Engineer: Which surface of the target does this nanobody cover? The target is a bacterial DUF3572 domain-containing protein.

Target sequence: MDKEIAETRALEILTWLLSEDDLIQVFMGTTGASRDDIRSNALNHNFLISILDFVLMDDSWVLSCSKFIDTDPSQIKMIRLSLDGGEEVNWT

Starting nanobody: AVQLQASGGGFVQPGGSLRLSCAASGFLDRILQVGWFRQAPGKEREFVSSIIVAVDITNYADSVKGRFTISRDNSKNTVYLQMNSLRAEDTATYYCAKILDVRNLNLAGYWGQGTQVTVSS

Analyst: It covers a mostly helical patch that mixes hydrophobic and charged side chains. With each chain numbered sequentially, the binder's CDR1 sets Arg30 against target Phe68, and Leu32 against Leu11 and Glu12. In CDR2, Ala54, Val55 and Ile57 meet target Thr15, Ala42 and Leu43 respectively, while Asp56 forms a salt bridge with Arg39. In CDR3, Val102 lies against target Thr8 and Leu11, and Arg103 pairs with Glu7. The structures and the effects of every mutation are computed predictions, not measurements.

Engineer: The first step is Ile57Leu, in CDR2. What happens?

Analyst: It is predicted to weaken binding, so the starting design stays. Leucine still touches target Leu43, but binder Leu32 loses its contact with target Glu12. Since the two side chains are the same size, the position of the branch may matter.

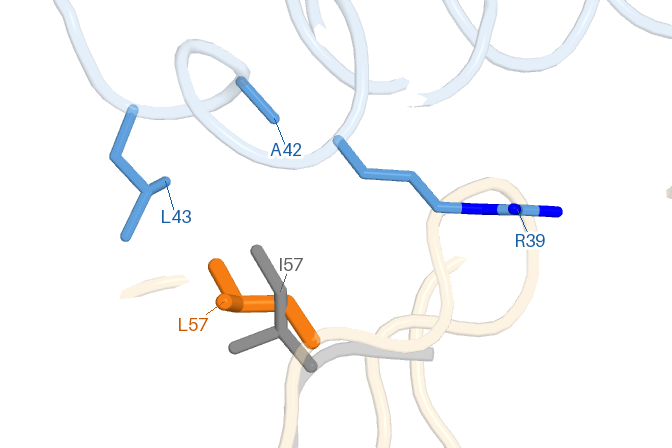
Ile57Leu beside target Arg39, Ala42 and Leu43, with the old side chain gray, the new one orange and target residues blue. Each close-up shows one of several predicted models, with close polar atoms joined by dashes; a bond that most other predictions lack is treated as absent in the text.

Engineer: What about Leu32Val, in CDR1?

Analyst: Computed binding drops sharply, and leucine stays. It rests against target Leu11 and Glu12, whereas the valine variant cannot be placed reliably on the target. Valine is one carbon shorter and probably falls short of that helix.

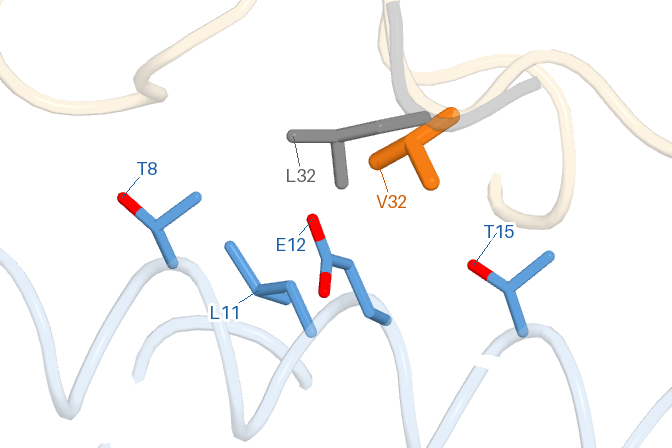
Leu32Val with target Thr8, Leu11, Glu12 and Thr15.

Engineer: And Asp29Glu, in the same loop?

Analyst: That is predicted to strengthen binding and gives the best design so far. Either acid only grazes target Thr15, so the local contacts don't explain the gain. Elsewhere, binder Val102 picks up a contact with target Glu7, which could reflect a small shift in how the nanobody sits.

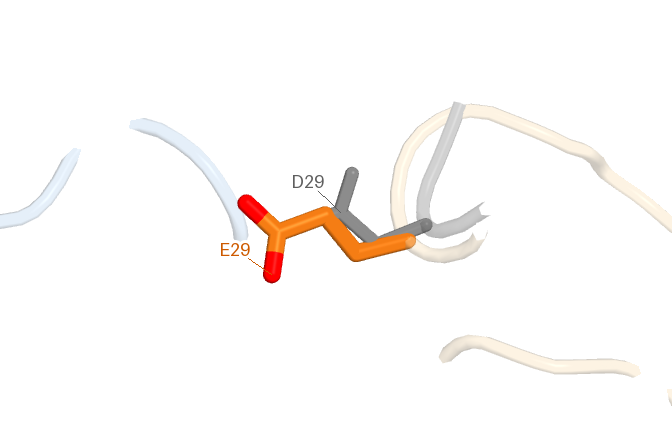
Asp29Glu, with no target residue near enough to draw.

Engineer: How does Glu29Leu/Gln33Met/Asp101Asn compare with that?

Analyst: It is predicted to bind more weakly and is dropped. In CDR1, position 29 still skims target Thr15, and position 33 has no lasting contact either way. In CDR3, Asp101 presses against the similarly charged target Glu4, while asparagine only brushes Glu4 and Thr8. Easing that repulsion looks helpful, so the cost may lie elsewhere, but the three effects can't be separated.

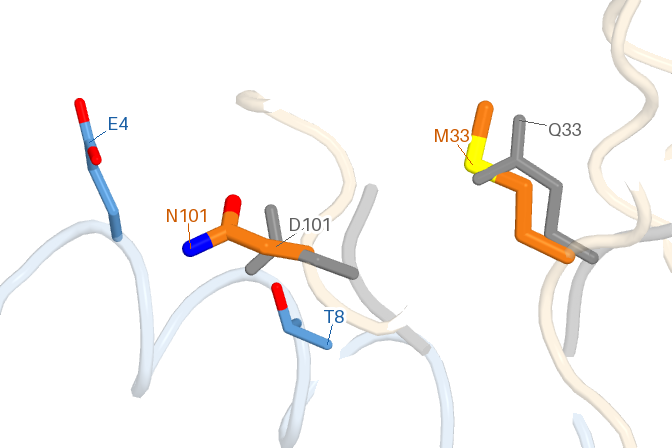
Asp101Asn and Gln33Met with target Glu4 and Thr8.

Engineer: Next is Arg30Glu/Ile31Asn/Asp56Trp, across CDR1 and CDR2.

Analyst: This is predicted to destabilize the complex greatly, and none of it is kept. The original residues lie against target Phe68 and lightly touch Thr15 and Arg39, respectively; the variant has no dependable bound arrangement. A reversed charge, a lost hydrophobic side chain and a bulky new ring could each contribute.

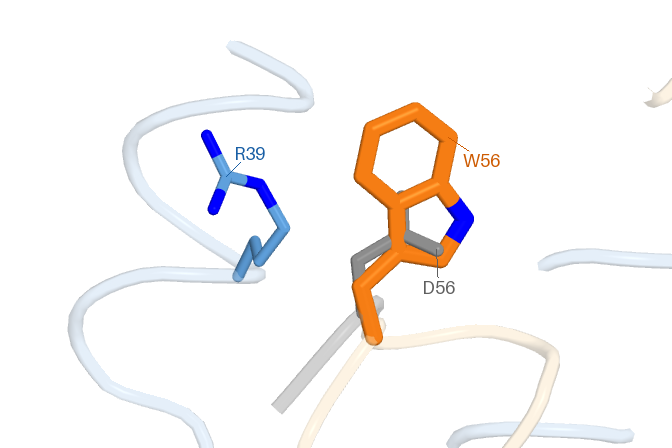
Asp56Trp with target Arg39.

Engineer: What does Arg30Lys/Leu32Pro/Ile57Val do?

Analyst: Computed binding falls steeply, so the set is discarded. It alters the residues that meet target Phe68, Leu11, Glu12 and Leu43, and the new contacts are too uncertain to describe. Proline may distort CDR1 and valine trims a hydrophobic side chain in CDR2, though no single mutation can be blamed.

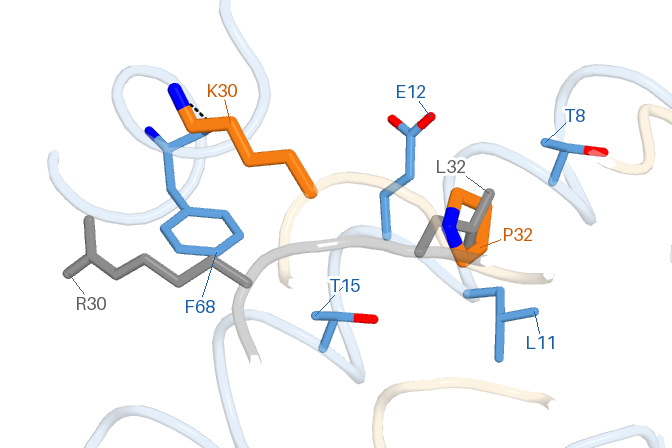
Leu32Pro and Arg30Lys with target Thr8, Leu11, Glu12, Thr15 and Phe68.

Engineer: How about Arg103Tyr, in CDR3?

Analyst: It is predicted to be deleterious, and arginine remains. Arginine touches target Glu4 and forms a salt bridge with Glu7; tyrosine touches both and hydrogen-bonds to Glu7. Binder Val55 gains a backbone hydrogen bond to target Arg39, while binder Val102 loses contact with Glu7. A positive charge apparently suits this acidic spot better than a neutral ring.

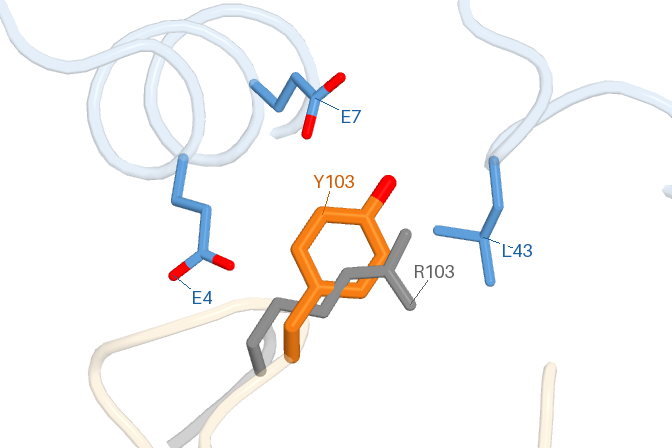
Arg103Tyr with target Glu4, Glu7 and Leu43.

Engineer: Back in CDR2, what comes of Ile57Thr?

Analyst: The variant is predicted to bind far more weakly and is set aside. Isoleucine leans on target Leu43, but with threonine no clear binding mode emerges. Threonine keeps the branch near the backbone while being smaller and polar, which suggests that hydrophobic bulk matters here as well as shape.

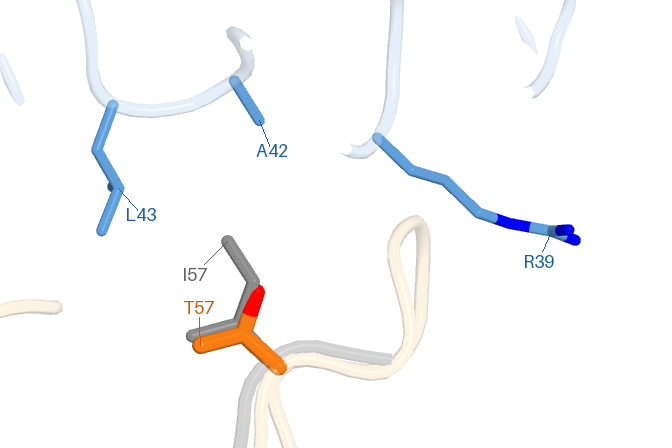
Ile57Thr with target Arg39, Ala42 and Leu43.

Engineer: And Val102Tyr, in CDR3?

Analyst: It is predicted to weaken binding severely, so valine stays. Valine nestles among target Glu7, Thr8 and Leu11 and makes a backbone hydrogen bond to Thr8. The tyrosine variant's placement is uncertain. Its ring probably can't fit where the loop runs so close to the helix.

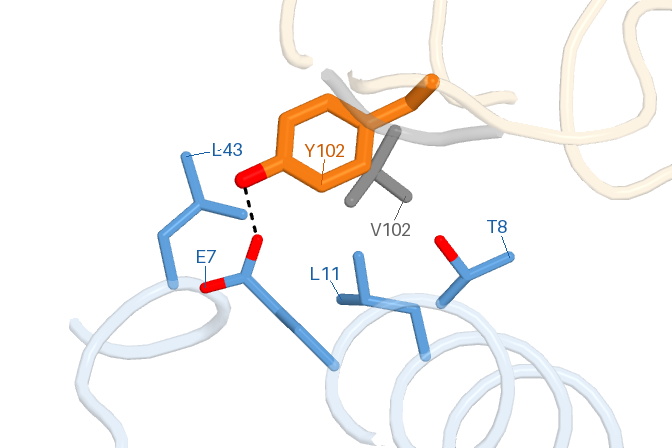
Val102Tyr with target Glu7, Thr8, Leu11 and Leu43.

Engineer: What is the result of Ala54Phe, in CDR2?

Analyst: Computed binding goes down a long way, and the mutation is rejected. Alanine's methyl group sits directly against target Thr15, and with phenylalanine there is no trustworthy picture of the complex. The likely reason is too little room for a ring.

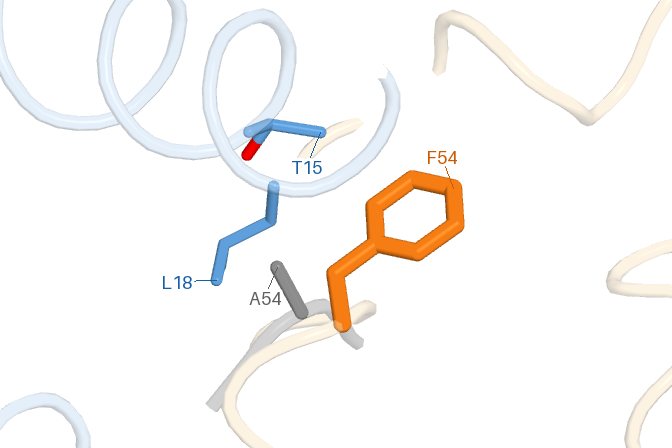
Ala54Phe with target Thr15 and Leu18.

Engineer: Ile57Leu comes up again, now with Glu29 in the binder. How does it fare?

Analyst: Once more it is predicted to weaken binding, and isoleucine is retained. Both side chains reach target Leu43, so the contacts don't account for the difference. Seeing it in both backgrounds does support a preference for isoleucine's shape.

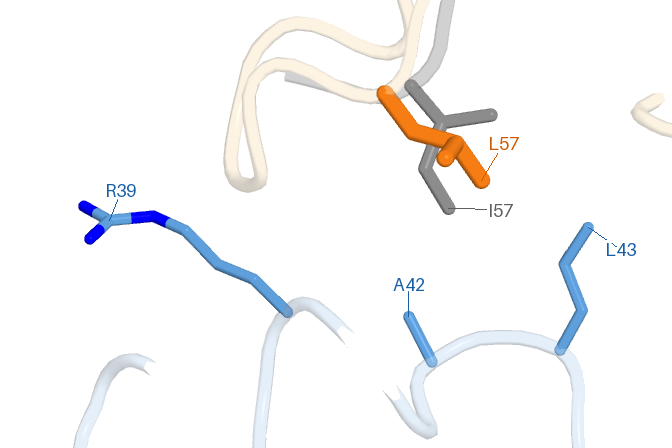
Ile57Leu with target Arg39, Ala42 and Leu43.

Engineer: What about Ala54Glu?

Analyst: That is predicted to be strongly deleterious and isn't carried forward. Alanine's contact with target Thr15 gives way to a poorly defined complex. Target Arg35 and Arg39 might seem to invite an acid, but glutamate may be too long, or too costly to strip of water.

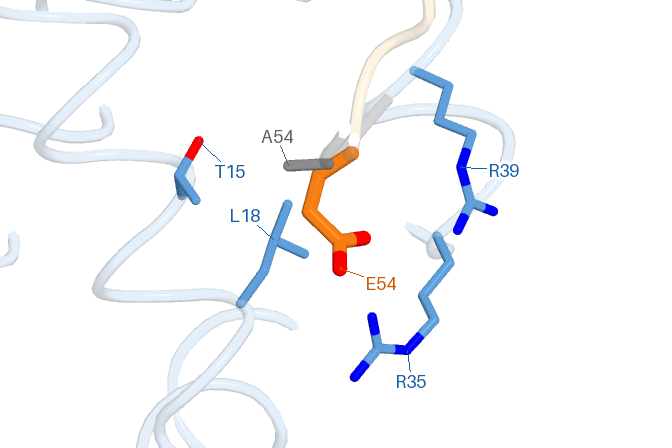
Ala54Glu with target Thr15, Leu18, Arg35 and Arg39.

Engineer: And Ala54Leu?

Analyst: It too is predicted to bind much more weakly, so alanine keeps its place against target Thr15. The leucine variant finds no convincing fit. Aromatic, acidic and aliphatic replacements all lose heavily here, which points to size as their shared problem.

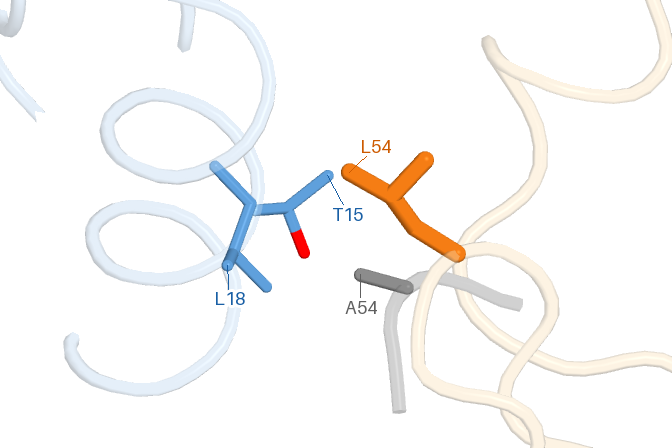
Ala54Leu with target Thr15 and Leu18.

Engineer: One residue along, what does Val55Tyr do?

Analyst: It is predicted to destabilize the complex markedly and is dropped. In the best design so far, valine fits against target Arg39 and Ala42; with tyrosine, the binder's position is unresolved. A long aromatic side chain plausibly pushes CDR2 away from the surface.

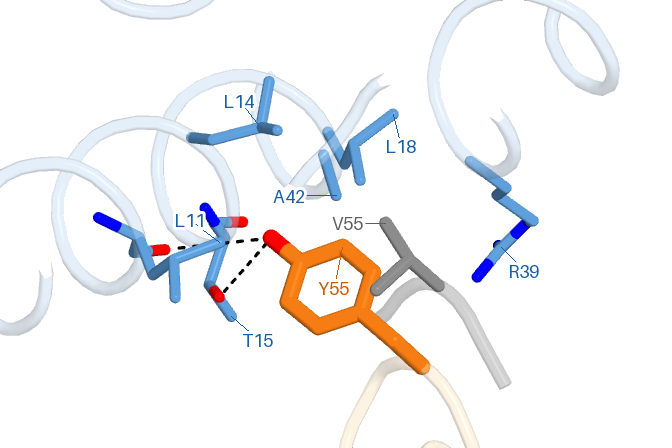
Val55Tyr with target Leu11, Leu14, Thr15, Leu18, Arg39 and Ala42.

Engineer: The next step is Asp101Ser, in CDR3.

Analyst: Computed binding goes up, and Ser101 joins Glu29 in the best design so far. Aspartate holds a negative charge against target Glu4, whereas the small, neutral serine merely brushes Thr8. Relief of repulsion is the likely benefit. Asparagine also removes that charge in an earlier step, but its two companion mutations may mask any gain.

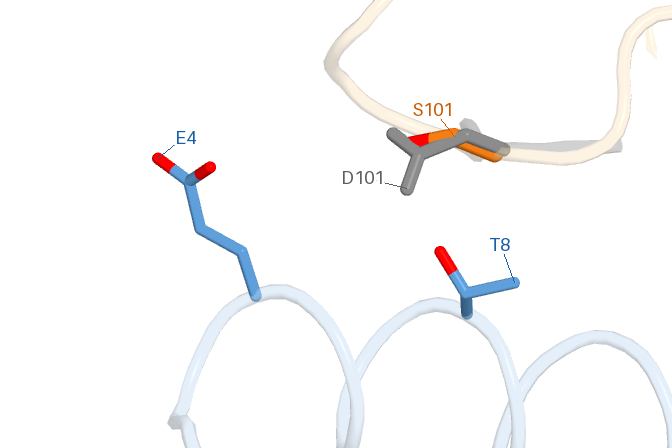
Asp101Ser with target Glu4 and Thr8.

Engineer: What about Arg30His/Asp56Ala/Gly109Asp, one in each CDR?

Analyst: Together they are predicted to stabilize the complex, and all three are carried forward. Histidine takes over arginine's contact with target Phe68. Asp56 by now only grazes target Arg39, and alanine makes no stable contact; neither does position 109, before or after. Binder Arg72 also ceases to sit near target Arg39, removing a pairing of positive charges. That or ring packing on Phe68 could help, but no mutation earns the credit alone.

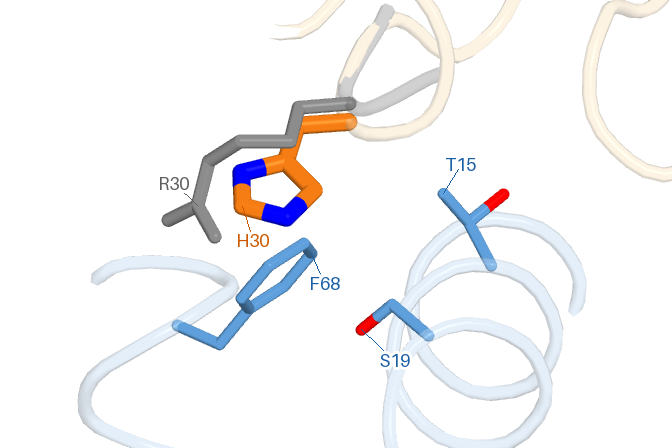
Arg30His with target Thr15, Ser19 and Phe68.

Engineer: How does Val102Asn do on that background?

Analyst: It is predicted to weaken binding greatly, so valine stays. Asparagine hydrogen-bonds to target Glu7 and still meets Leu11, but gives up valine's packing against Glu7 and Thr8 and the backbone hydrogen bond to Thr8. Binder Arg103 also loses its packing against Glu7. The new polar bond seems a poor trade for a snug nonpolar fit.

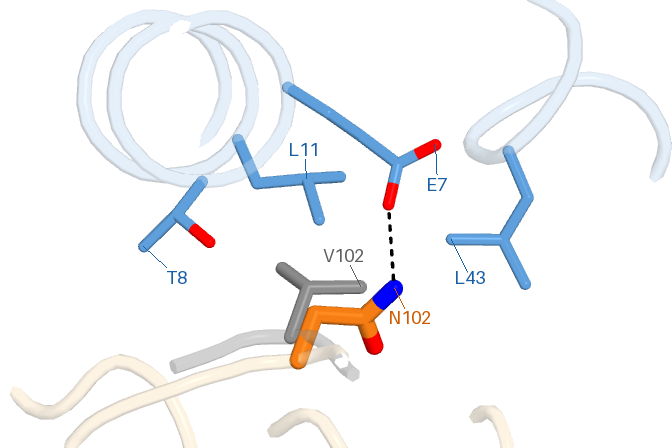
Val102Asn with target Glu7, Thr8, Leu11 and Leu43.

Engineer: And Glu29Phe/His30Arg/Ser101Asp?

Analyst: Computed binding is far lower, and the set is not kept. Phenylalanine rests on target Ser19, where glutamate only skims Thr15. Arginine maintains the contact with target Phe68, and aspartate turns a light touch on Thr8 into a hydrogen bond, but binder Leu32 loses target Glu12. Restoring an acid near target Glu4 probably hurts, given the Asp101Ser result, though the other mutations may share the blame.

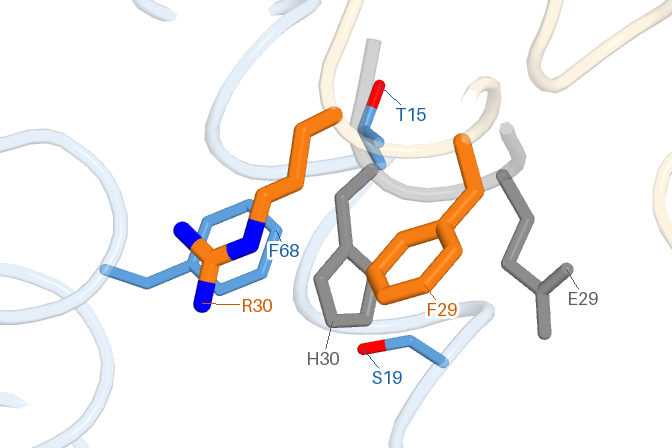
His30Arg and Glu29Phe with target Thr15, Ser19 and Phe68.

Engineer: Which design is best overall?

Analyst: The one carrying Asp29Glu/Arg30His/Asp56Ala/Asp101Ser/Gly109Asp. It is predicted to bind far more tightly than the starting nanobody, and its interface is modelled with confidence.

Final sequence: AVQLQASGGGFVQPGGSLRLSCAASGFLEHILQVGWFRQAPGKEREFVSSIIVAVAITNYADSVKGRFTISRDNSKNTVYLQMNSLRAEDTATYYCAKILSVRNLNLADYWGQGTQVTVSS

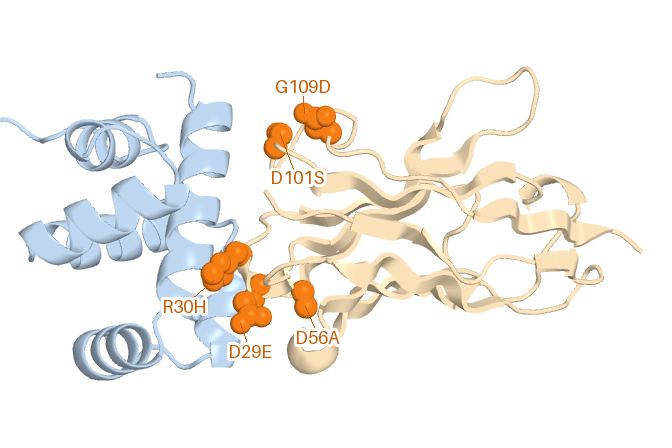
The whole final complex, with the target pale blue, the binder pale orange and side chains that differ from the start as orange spheres.

Engineer: So what does this target want from a binder?

Analyst: The predictions favor closely fitted nonpolar side chains from all three loops. Binder Leu32 covers target Leu11 and Glu12, Ala54 sits on Thr15, Val55 meets Arg39 and Ala42, and Ile57 meets Leu43. Binder Val102 fits against target Glu7, Thr8 and Leu11, with a backbone hydrogen bond to Thr8.

Around that core, they favor charges that suit target Glu4 and Glu7: a positive arginine at binder position 103 and a neutral serine at 101. Glutamate is preferred to aspartate at binder position 29 for unclear reasons, and binder His30 against target Phe68 is supported only as part of a combination.

They disfavor larger residues at binder position 54, tyrosine at 55, 102 or 103, a shorter side chain at 32, polar replacements at 57 or 102, leucine at 57, and an acid at 101. In these predictions, a new hydrogen bond does not make up for lost fit or a lost salt bridge.